The target was a MarR family DNA-binding transcriptional regulator from Microlunatus sagamiharensis.

Target sequence: MSSPSVMAEAVRNLRQMILAGEHYRQAFASAAGLGATESQALSYLAVHGDSGQTVLARDLGLTSSASTALVDRLERQGVAERVRHPRDRRRTIVHLTERGLMIVAESQRWLAETMAQVDEGELERVSASLGFIAETLQGRTATGEERHWAGLTHALPA

Starting binder sequence: SEDELIEELERKFRRFLRFFRRYMESYFSSSSSSSSSSSPIRERIIEYTIEFLKELFDRRIKRIKEEYEE

Co-folded model of the target and the binder:
Amino acid sequence: MSSPSVMAEAVRNLRQMILAGEHYRQAFASAAGLGATESQALSYLAVHGDSGQTVLARDLGLTSSASTALVDRLERQGVAERVRHPRDRRRTIVHLTERGLMIVAESQRWLAETMAQVDEGELERVSASLGFIAETLQGRTATGEERHWAGLTHALPA
Amino acid sequence: SEDELIEELERKFRRFLRFFRRYMESYFSSSSSSSSSSSPIRERIIEYTIEFLKELFDRRIKRIKEEYEE
């Protein structure tokens, strides 16, 4: 009985991890009563902290009106709120409420429980590998977007 | 002032962390009452989650300082 090559197995495992991660994000967002864009906003705030509404809109690729609608939904759900900028009352900061912070913390706990399944003696090595893979994938994706996936476009028939 | 705002936020955050730690302890108590092998793992998960929250708070303070300087 032959085993698949290590490269084939590694690529399969990476694809499976991406699919599992997408499922996790969707299931967690649904359980928290959040839509996809709302979940993206909470993830952004978990990485960057309180953010100006204009900066949030820019970094999520939203128009001004879409970002206003997003923040309205976040406020209605009680997970974020608008706070006036301390030096410029026309500027709005989006701040996680305690409920929003609980949701983010629950997500972190769940991921920590997932990582706790890794043997303690291997955790550092696994962590380094995950970091490298994530960084490499992110960089390769940005290159693909910059080139508008030129290689893929030429390979596909009209 | 900036200093007064930051001090208030630090107080609120410390209160939240105390609440969250008790919440986590209650969560683990209710989910596995007979597992003796999970105690060191529970503490690790709590510690890592608390550190995550602290890093998030530090980013919030950094951003506030940057906005005051604009």

All structures and binding effects described here were computed rather than measured.

## Mutant 1: E69D

Binder E69, in helix 3, only grazed target R87. Upon E69D, the complex was predicted to form as readily as before, and the starting design remained the reference. The shorter aspartate kept the negative charge and the same marginal contact.

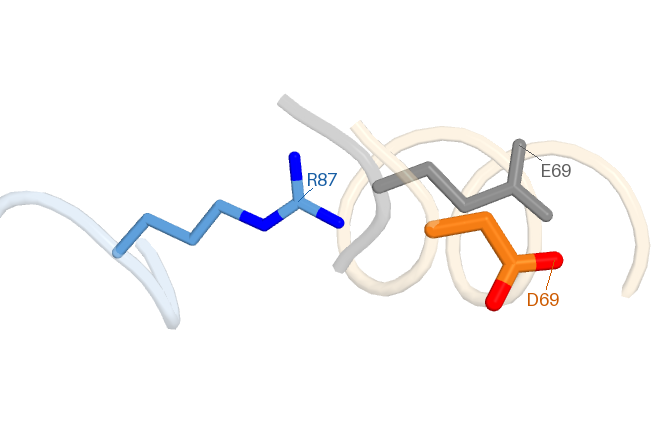
E69D near target R87, with the old binder overlaid on the new pose (old side chain gray, new orange, target residues blue). These views use one predicted model apiece and draw its polar contacts as dashes; the text counts only contacts that most of the models share.

## Mutant 2: R44K

Binder R44, in helix 3, formed a salt bridge with target E120. Computationally, the mutant bound comparably to the reference, which was retained. Lysine preserved the salt bridge, so that pairing apparently did not require arginine.

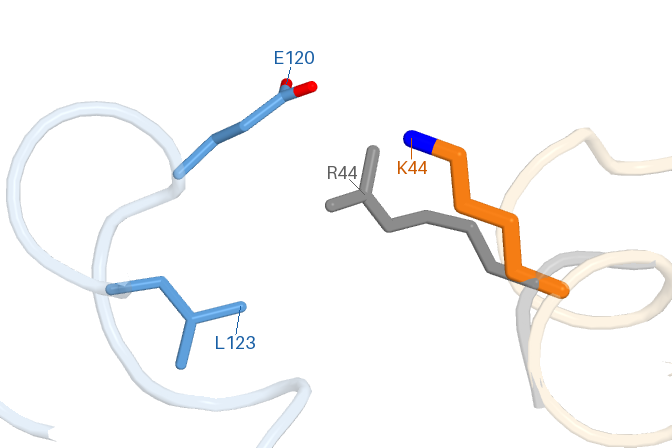
R44K with target E120 and L123.

## Mutant 3: F16Y+Y27Q+I45V+Y68I

In binder helix 1, F16 lay against target E98, L101 and M102, and Y27 hydrogen-bonded to target R109. In helix 3, I45 touched target A112 and E113, and Y68 met target P86 and R87. For predicted binding, the combination was detrimental and was discarded. The mutant could not be placed reliably on the target, so its contacts offered no explanation.

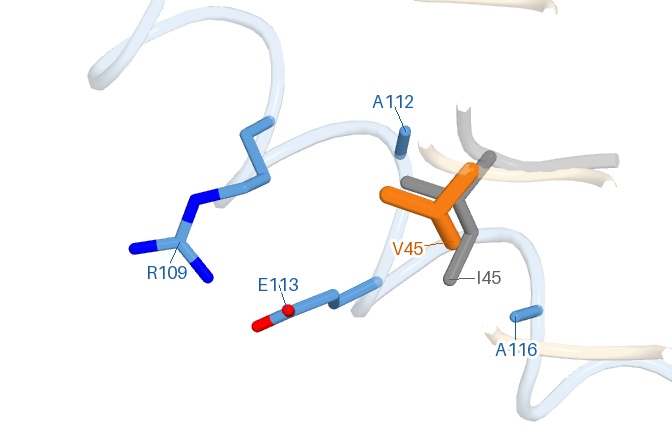
I45V with target R109, A112, E113 and A116.

## Mutant 4: S37F

Binder S37, in a loop, had no persistent contact with the target. Upon S37F, the complex was predicted to form more readily, and this mutant became the reference. The phenylalanine rested on target E113 and A116, while binder L56 gained contact with target L101. The ring probably covered nonpolar helix surface that serine was too small and polar to use.

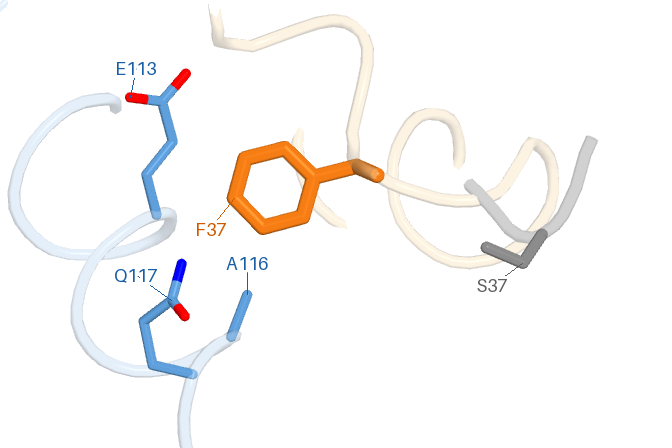
S37F with target E113, A116 and Q117, the old binder overlaid on the new pose.

## Mutant 5: E67W

Binder E67, late in helix 3, touched target H85 and made a backbone hydrogen bond to target R87. Computationally, the mutant bound favorably compared with the reference and replaced it. Tryptophan spread across target D50, H85, P86 and I93, and binder E70 gained a hydrogen bond to H85. The broad indole likely suited this patch by burying more surface, and removing a negative charge near D50 may also have helped.

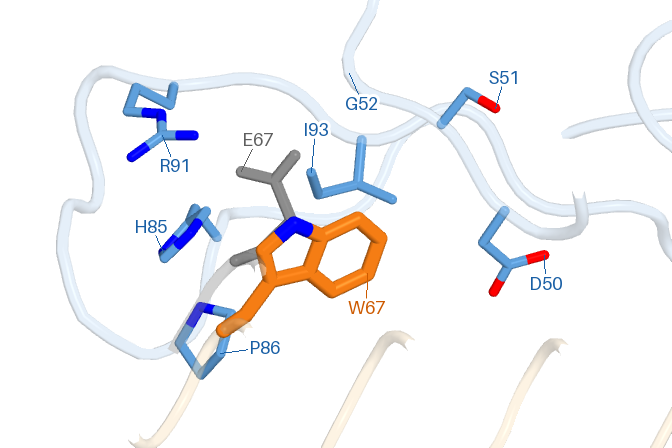
E67W with target D50, H85, P86, I93 and neighboring residues.

## Mutant 6: F28Y

Binder F28, in helix 1, brushed target E113. In terms of predicted binding, F28Y was neutral and was not kept. The tyrosine lay against E113 and hydrogen-bonded to it, but binder Y27 lost its own hydrogen bond to that glutamate. One donor seemed simply to have replaced another.

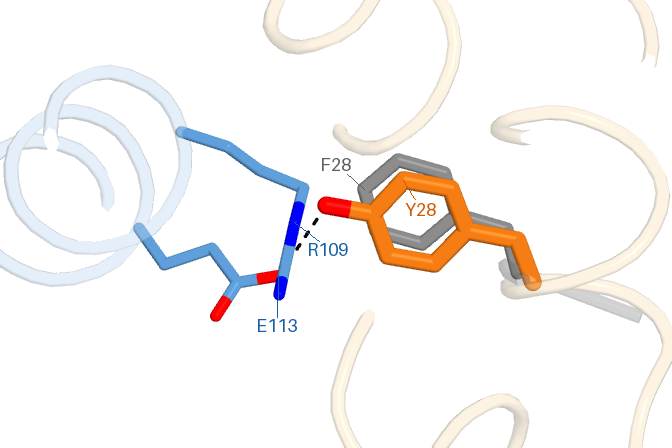
F28Y with target R109 and E113.

## Mutant 7: F20W+I41R+I45F+R59E

Binder F20, in helix 1, sat on target M102 and A105. In helix 3, I41 grazed target A116, I45 touched target A112 and E113, and R59 hydrogen-bonded to the backbone of target A46 and V47. With these mutations, the complex was predicted to form far less readily, and the reference stood.

W20 and F45 kept the old partners, F45 added target R109, and R41 paired with target E120. E59, unable to donate side-chain hydrogen bonds, lost the backbone contacts. Binder F16 and T49 also lost target E98 and A105, respectively. The larger rings may have disturbed the fit, but no mutation could be singled out.

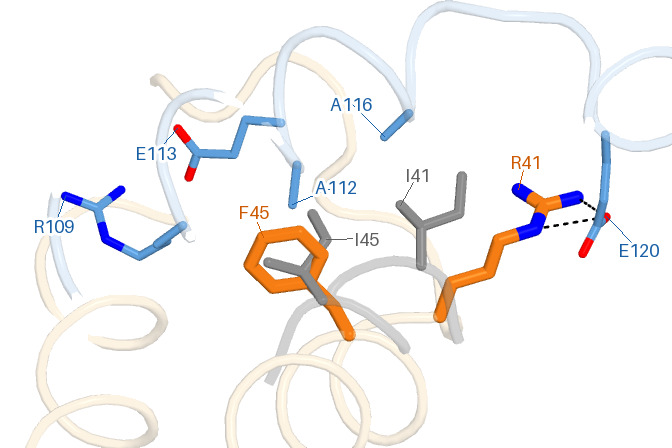
I45F and I41R with target R109, A112, E113, A116 and E120.

## Mutant 8: R44A+L56Y

In binder helix 3, R44 paired with target E120, and L56 contacted target A46 and L101. Computationally, the double mutant bound favorably compared with the reference and took its place. A44 made no lasting contact, whereas Y56 kept both partners and added target L96. Binder L53 also reached target L101. Fuller packing of this hydrophobic patch was a plausible cause, although neither mutation was tested alone. The E120 salt bridge appeared dispensable in this setting.

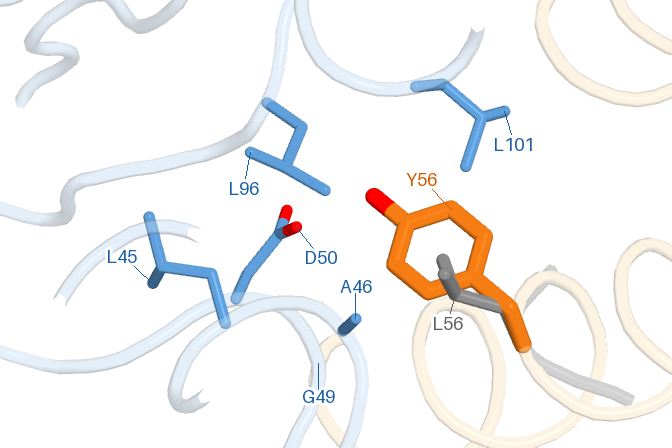
L56Y with target A46, L96, L101 and neighboring residues.

## Mutant 9: Y23L+F37L+T49R+W67M

Binder Y23, in helix 1, touched target M102 and hydrogen-bonded to target E106. Loop residue F37 covered target E113 and A116. In helix 3, T49 met target A105, and W67 spanned target D50, S51, H85, P86 and I93. For predicted binding, this set was detrimental and was dropped.

Both leucines made only glancing contact, while M67 retained most of the tryptophan's partners. R49 formed a salt bridge with E106 but brought its positive charge close to target R109, which lost contact with binder M24 and Y27. Reduced aromatic packing and charge repulsion could both have contributed.

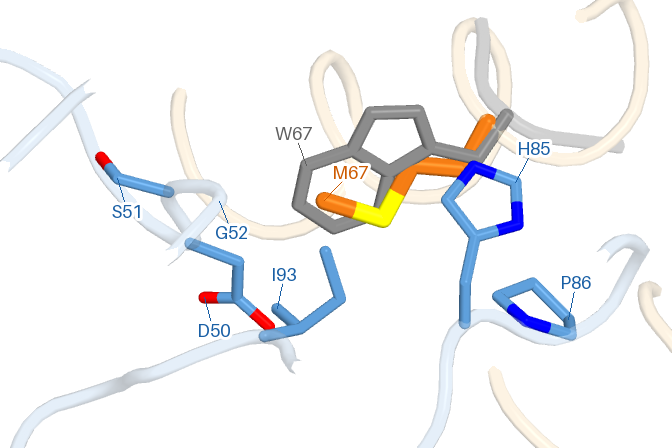
W67M with target D50, S51, G52, H85, P86 and I93.

## Mutant 10: Y23R+Y48A+T49Q+Y68W

Binder Y23 contacted target M102 and E106. In helix 3, Y48 lay along target Q108 and A112, hydrogen-bonding to Q108, while T49 met target A105. Y68 touched target P86 and made a backbone hydrogen bond to target R87. With these mutations, the complex was predicted to form less readily, leaving the reference unchanged.

R23 formed a salt bridge with E106, and Q49 hydrogen-bonded to the A105 backbone and touched target Q108 and R109. However, A48 scarcely reached Q108, position 68 lost its hydrogen bond, and binder M24 lost R109. The new polar contacts apparently did not compensate.

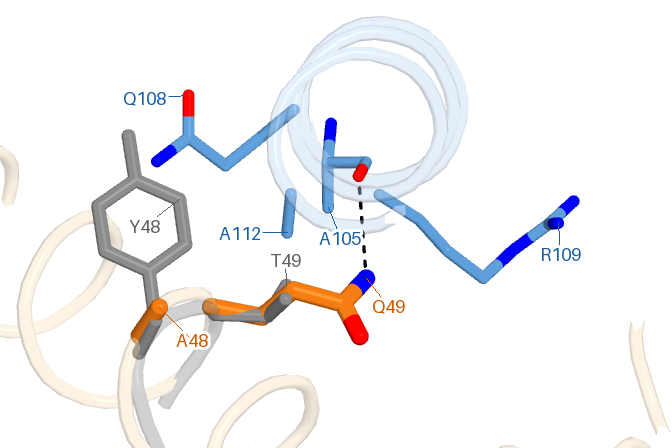
T49Q and Y48A with target A105, Q108, R109 and A112.

## Mutant 11: T49Q+Y68W

This pair from the preceding mutant replaced binder T49, on target A105, and binder Y68, beside target P86 and R87. Computationally, the mutant bound unfavorably compared with the reference and was set aside. Q49 again reached the A105 backbone and target R109, while W68 touched P86 and R87 without the backbone hydrogen bond. The pair thus sufficed for a predicted loss, perhaps through crowding at position 49 or a shift at position 68.

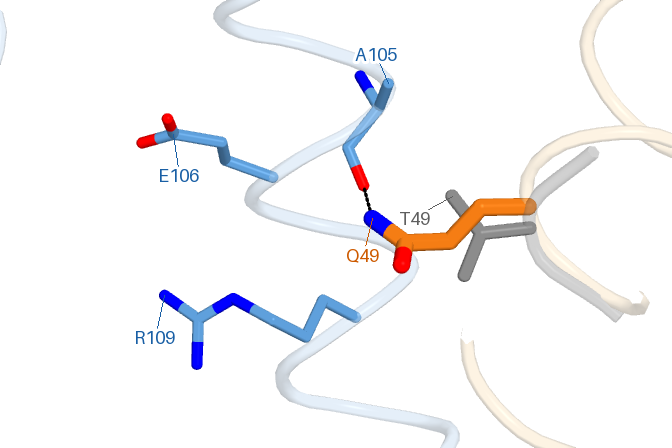
T49Q with target A105, E106 and R109.

## Mutant 12: F13A+F19R+S33T+I46T

Binder F13, in helix 1, grazed target L101. F19 in the same helix, S33 in helix 2 and I46 in helix 3 had no stable target contacts. For predicted binding, the combination was beneficial, and it became the reference.

Of the new residues, only R19 engaged the target, through a salt bridge with E98. Binder L5, F57 and R59 gained target P86, L101 and H48, respectively, while binder F16 lost target M102 and binder W67 lost target S51. These scattered changes suggested a subtle repositioning, with no single mutation clearly responsible.

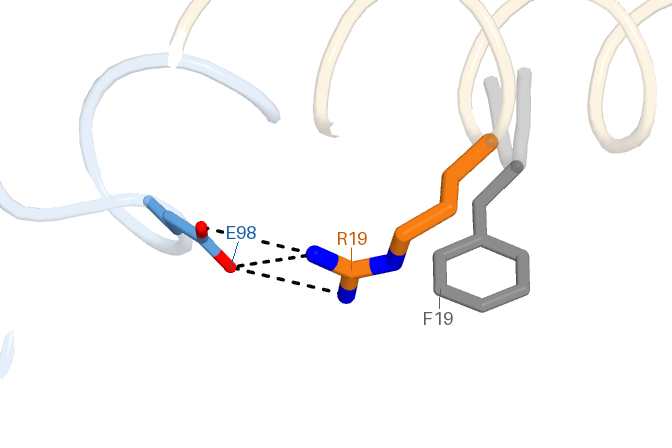
F19R with target E98.

## Mutant 13: F20V+I45K

Binder F20 sat on target M102 and A105, and binder I45 on target A112 and E113. Upon F20V+I45K, the complex was predicted to form far less readily, and the reference was retained. V20 no longer reached A105, and K45 gave up A112 while forming a salt bridge with E113. Binder Y27 lost its hydrogen bonds to target R109 and E113. Poorer coverage of the two alanines and disruption around Y27 probably outweighed the new charge pair.

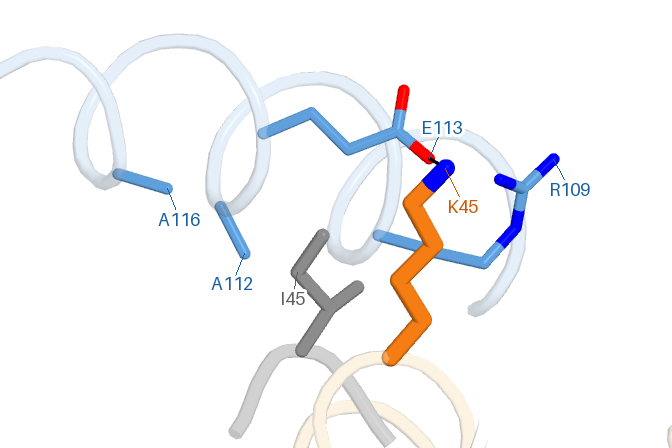
I45K with target R109, A112, E113 and A116.

## Mutant 14: R59T

Binder R59 touched target V47 and H48 and hydrogen-bonded to the V47 backbone. Computationally, the mutant bound comparably to the reference and was not adopted. Threonine kept only H48, and binder R63 lost its hydrogen bond to the target D50 backbone. These bonds seemed to contribute little, possibly because water could replace them.

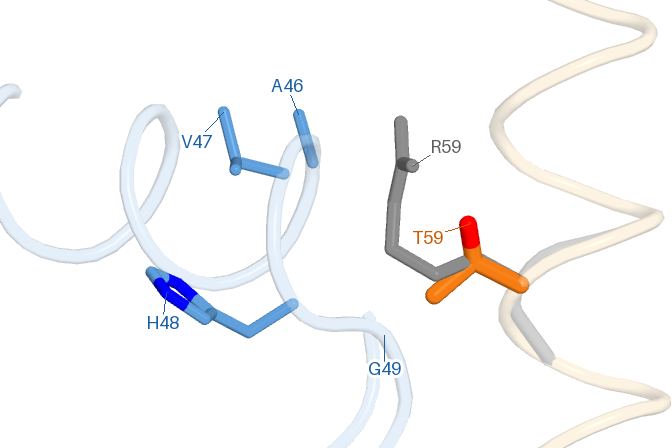
R59T with target A46, V47, H48 and G49.

## Mutant 15: R19N

Binder R19 formed a salt bridge with target E98. In terms of predicted binding, R19N was neutral, and arginine stayed. Asparagine made no persistent target contact, suggesting that the salt bridge was not the main source of the predicted gain in mutant 12.

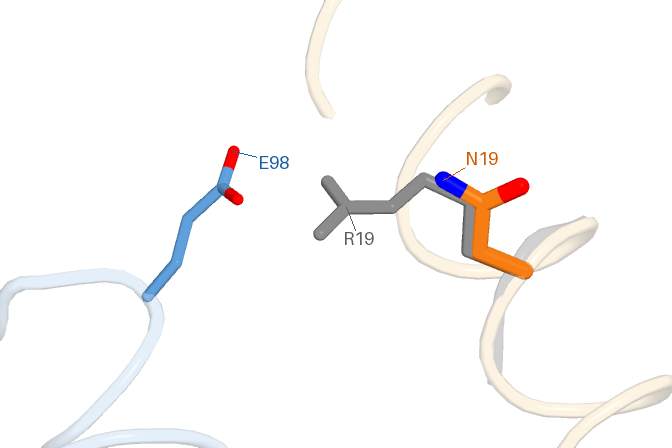
R19N with target E98.

## Mutant 16: R60L

Binder R60, in helix 3, lay against target D50 and formed a salt bridge with it. Upon R60L, the complex was predicted to form less readily, so R60 was kept. Leucine touched target D50 and H95 but could not pair with the charge. Although binder F52 and Y56 gained contacts, binder W67 lost D50, L5 lost target P86, and R63 lost its hydrogen bond to the target H48 backbone. The salt bridge probably helped to organize this end of the interface.

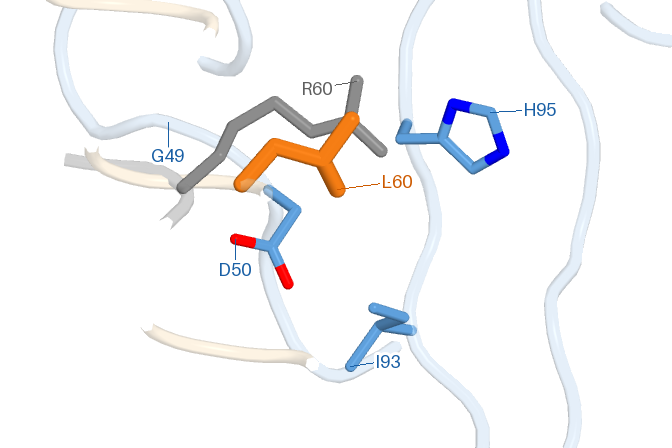
R60L with target G49, D50, I93 and H95.

## Mutant 17: L5M

Binder L5, early in helix 1, rested on target P86. Computationally, the mutant bound comparably to the reference and was not carried forward. Methionine made the same contact, so either nonpolar side chain appeared adequate.

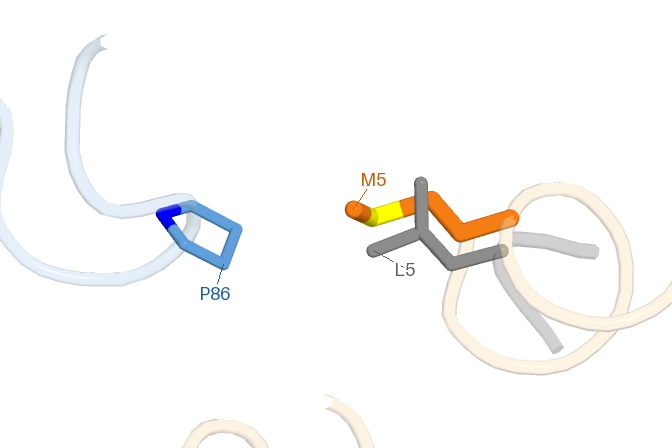
L5M with target P86.

## Final design and target preferences

The best design was mutant 12, which carried F13A+F19R+S33T+S37F+R44A+I46T+L56Y+E67W. It was predicted to bind far better than the starting design, with a confidently modelled interface.

Final binder sequence: SEDELIEELERKARRFLRRFRRYMESYFSSSSTSSSFSSPIREAITEYTIEFLKEYFDRRIKRIKEWYEE

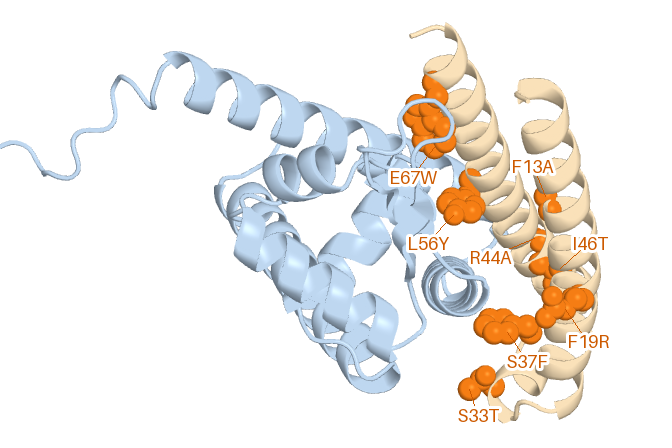
The final complex, with the target pale blue, the binder pale orange and side chains differing from the start as orange spheres.

The predictions favored nonpolar coverage of the target helix running from E98 to A116, supplied by binder F16, F20, F37, I45, F52, L53 and F57, with Y56 spanning target A46, L96 and L101. Binder Y23, Y27 and Y48 combined packing with hydrogen bonds to the helix's polar side chains. Single mutations gave the clearest support for an aromatic residue at binder position 37, tryptophan at 67 over target H85, P86 and I93, and a positive charge at 60 opposite target D50. Binder positions 5, 19, 28, 44, 59 and 69 tolerated substitution, and a new salt bridge or hydrogen bond did not by itself ensure better predicted binding.

The predictions disfavored a nonpolar replacement for binder R60. On less direct evidence from combined mutations, they also argued against resizing F20 or I45, placing a charge at 45, putting a long side chain at 49, or replacing the tyrosines at 23, 27, 48 and 68.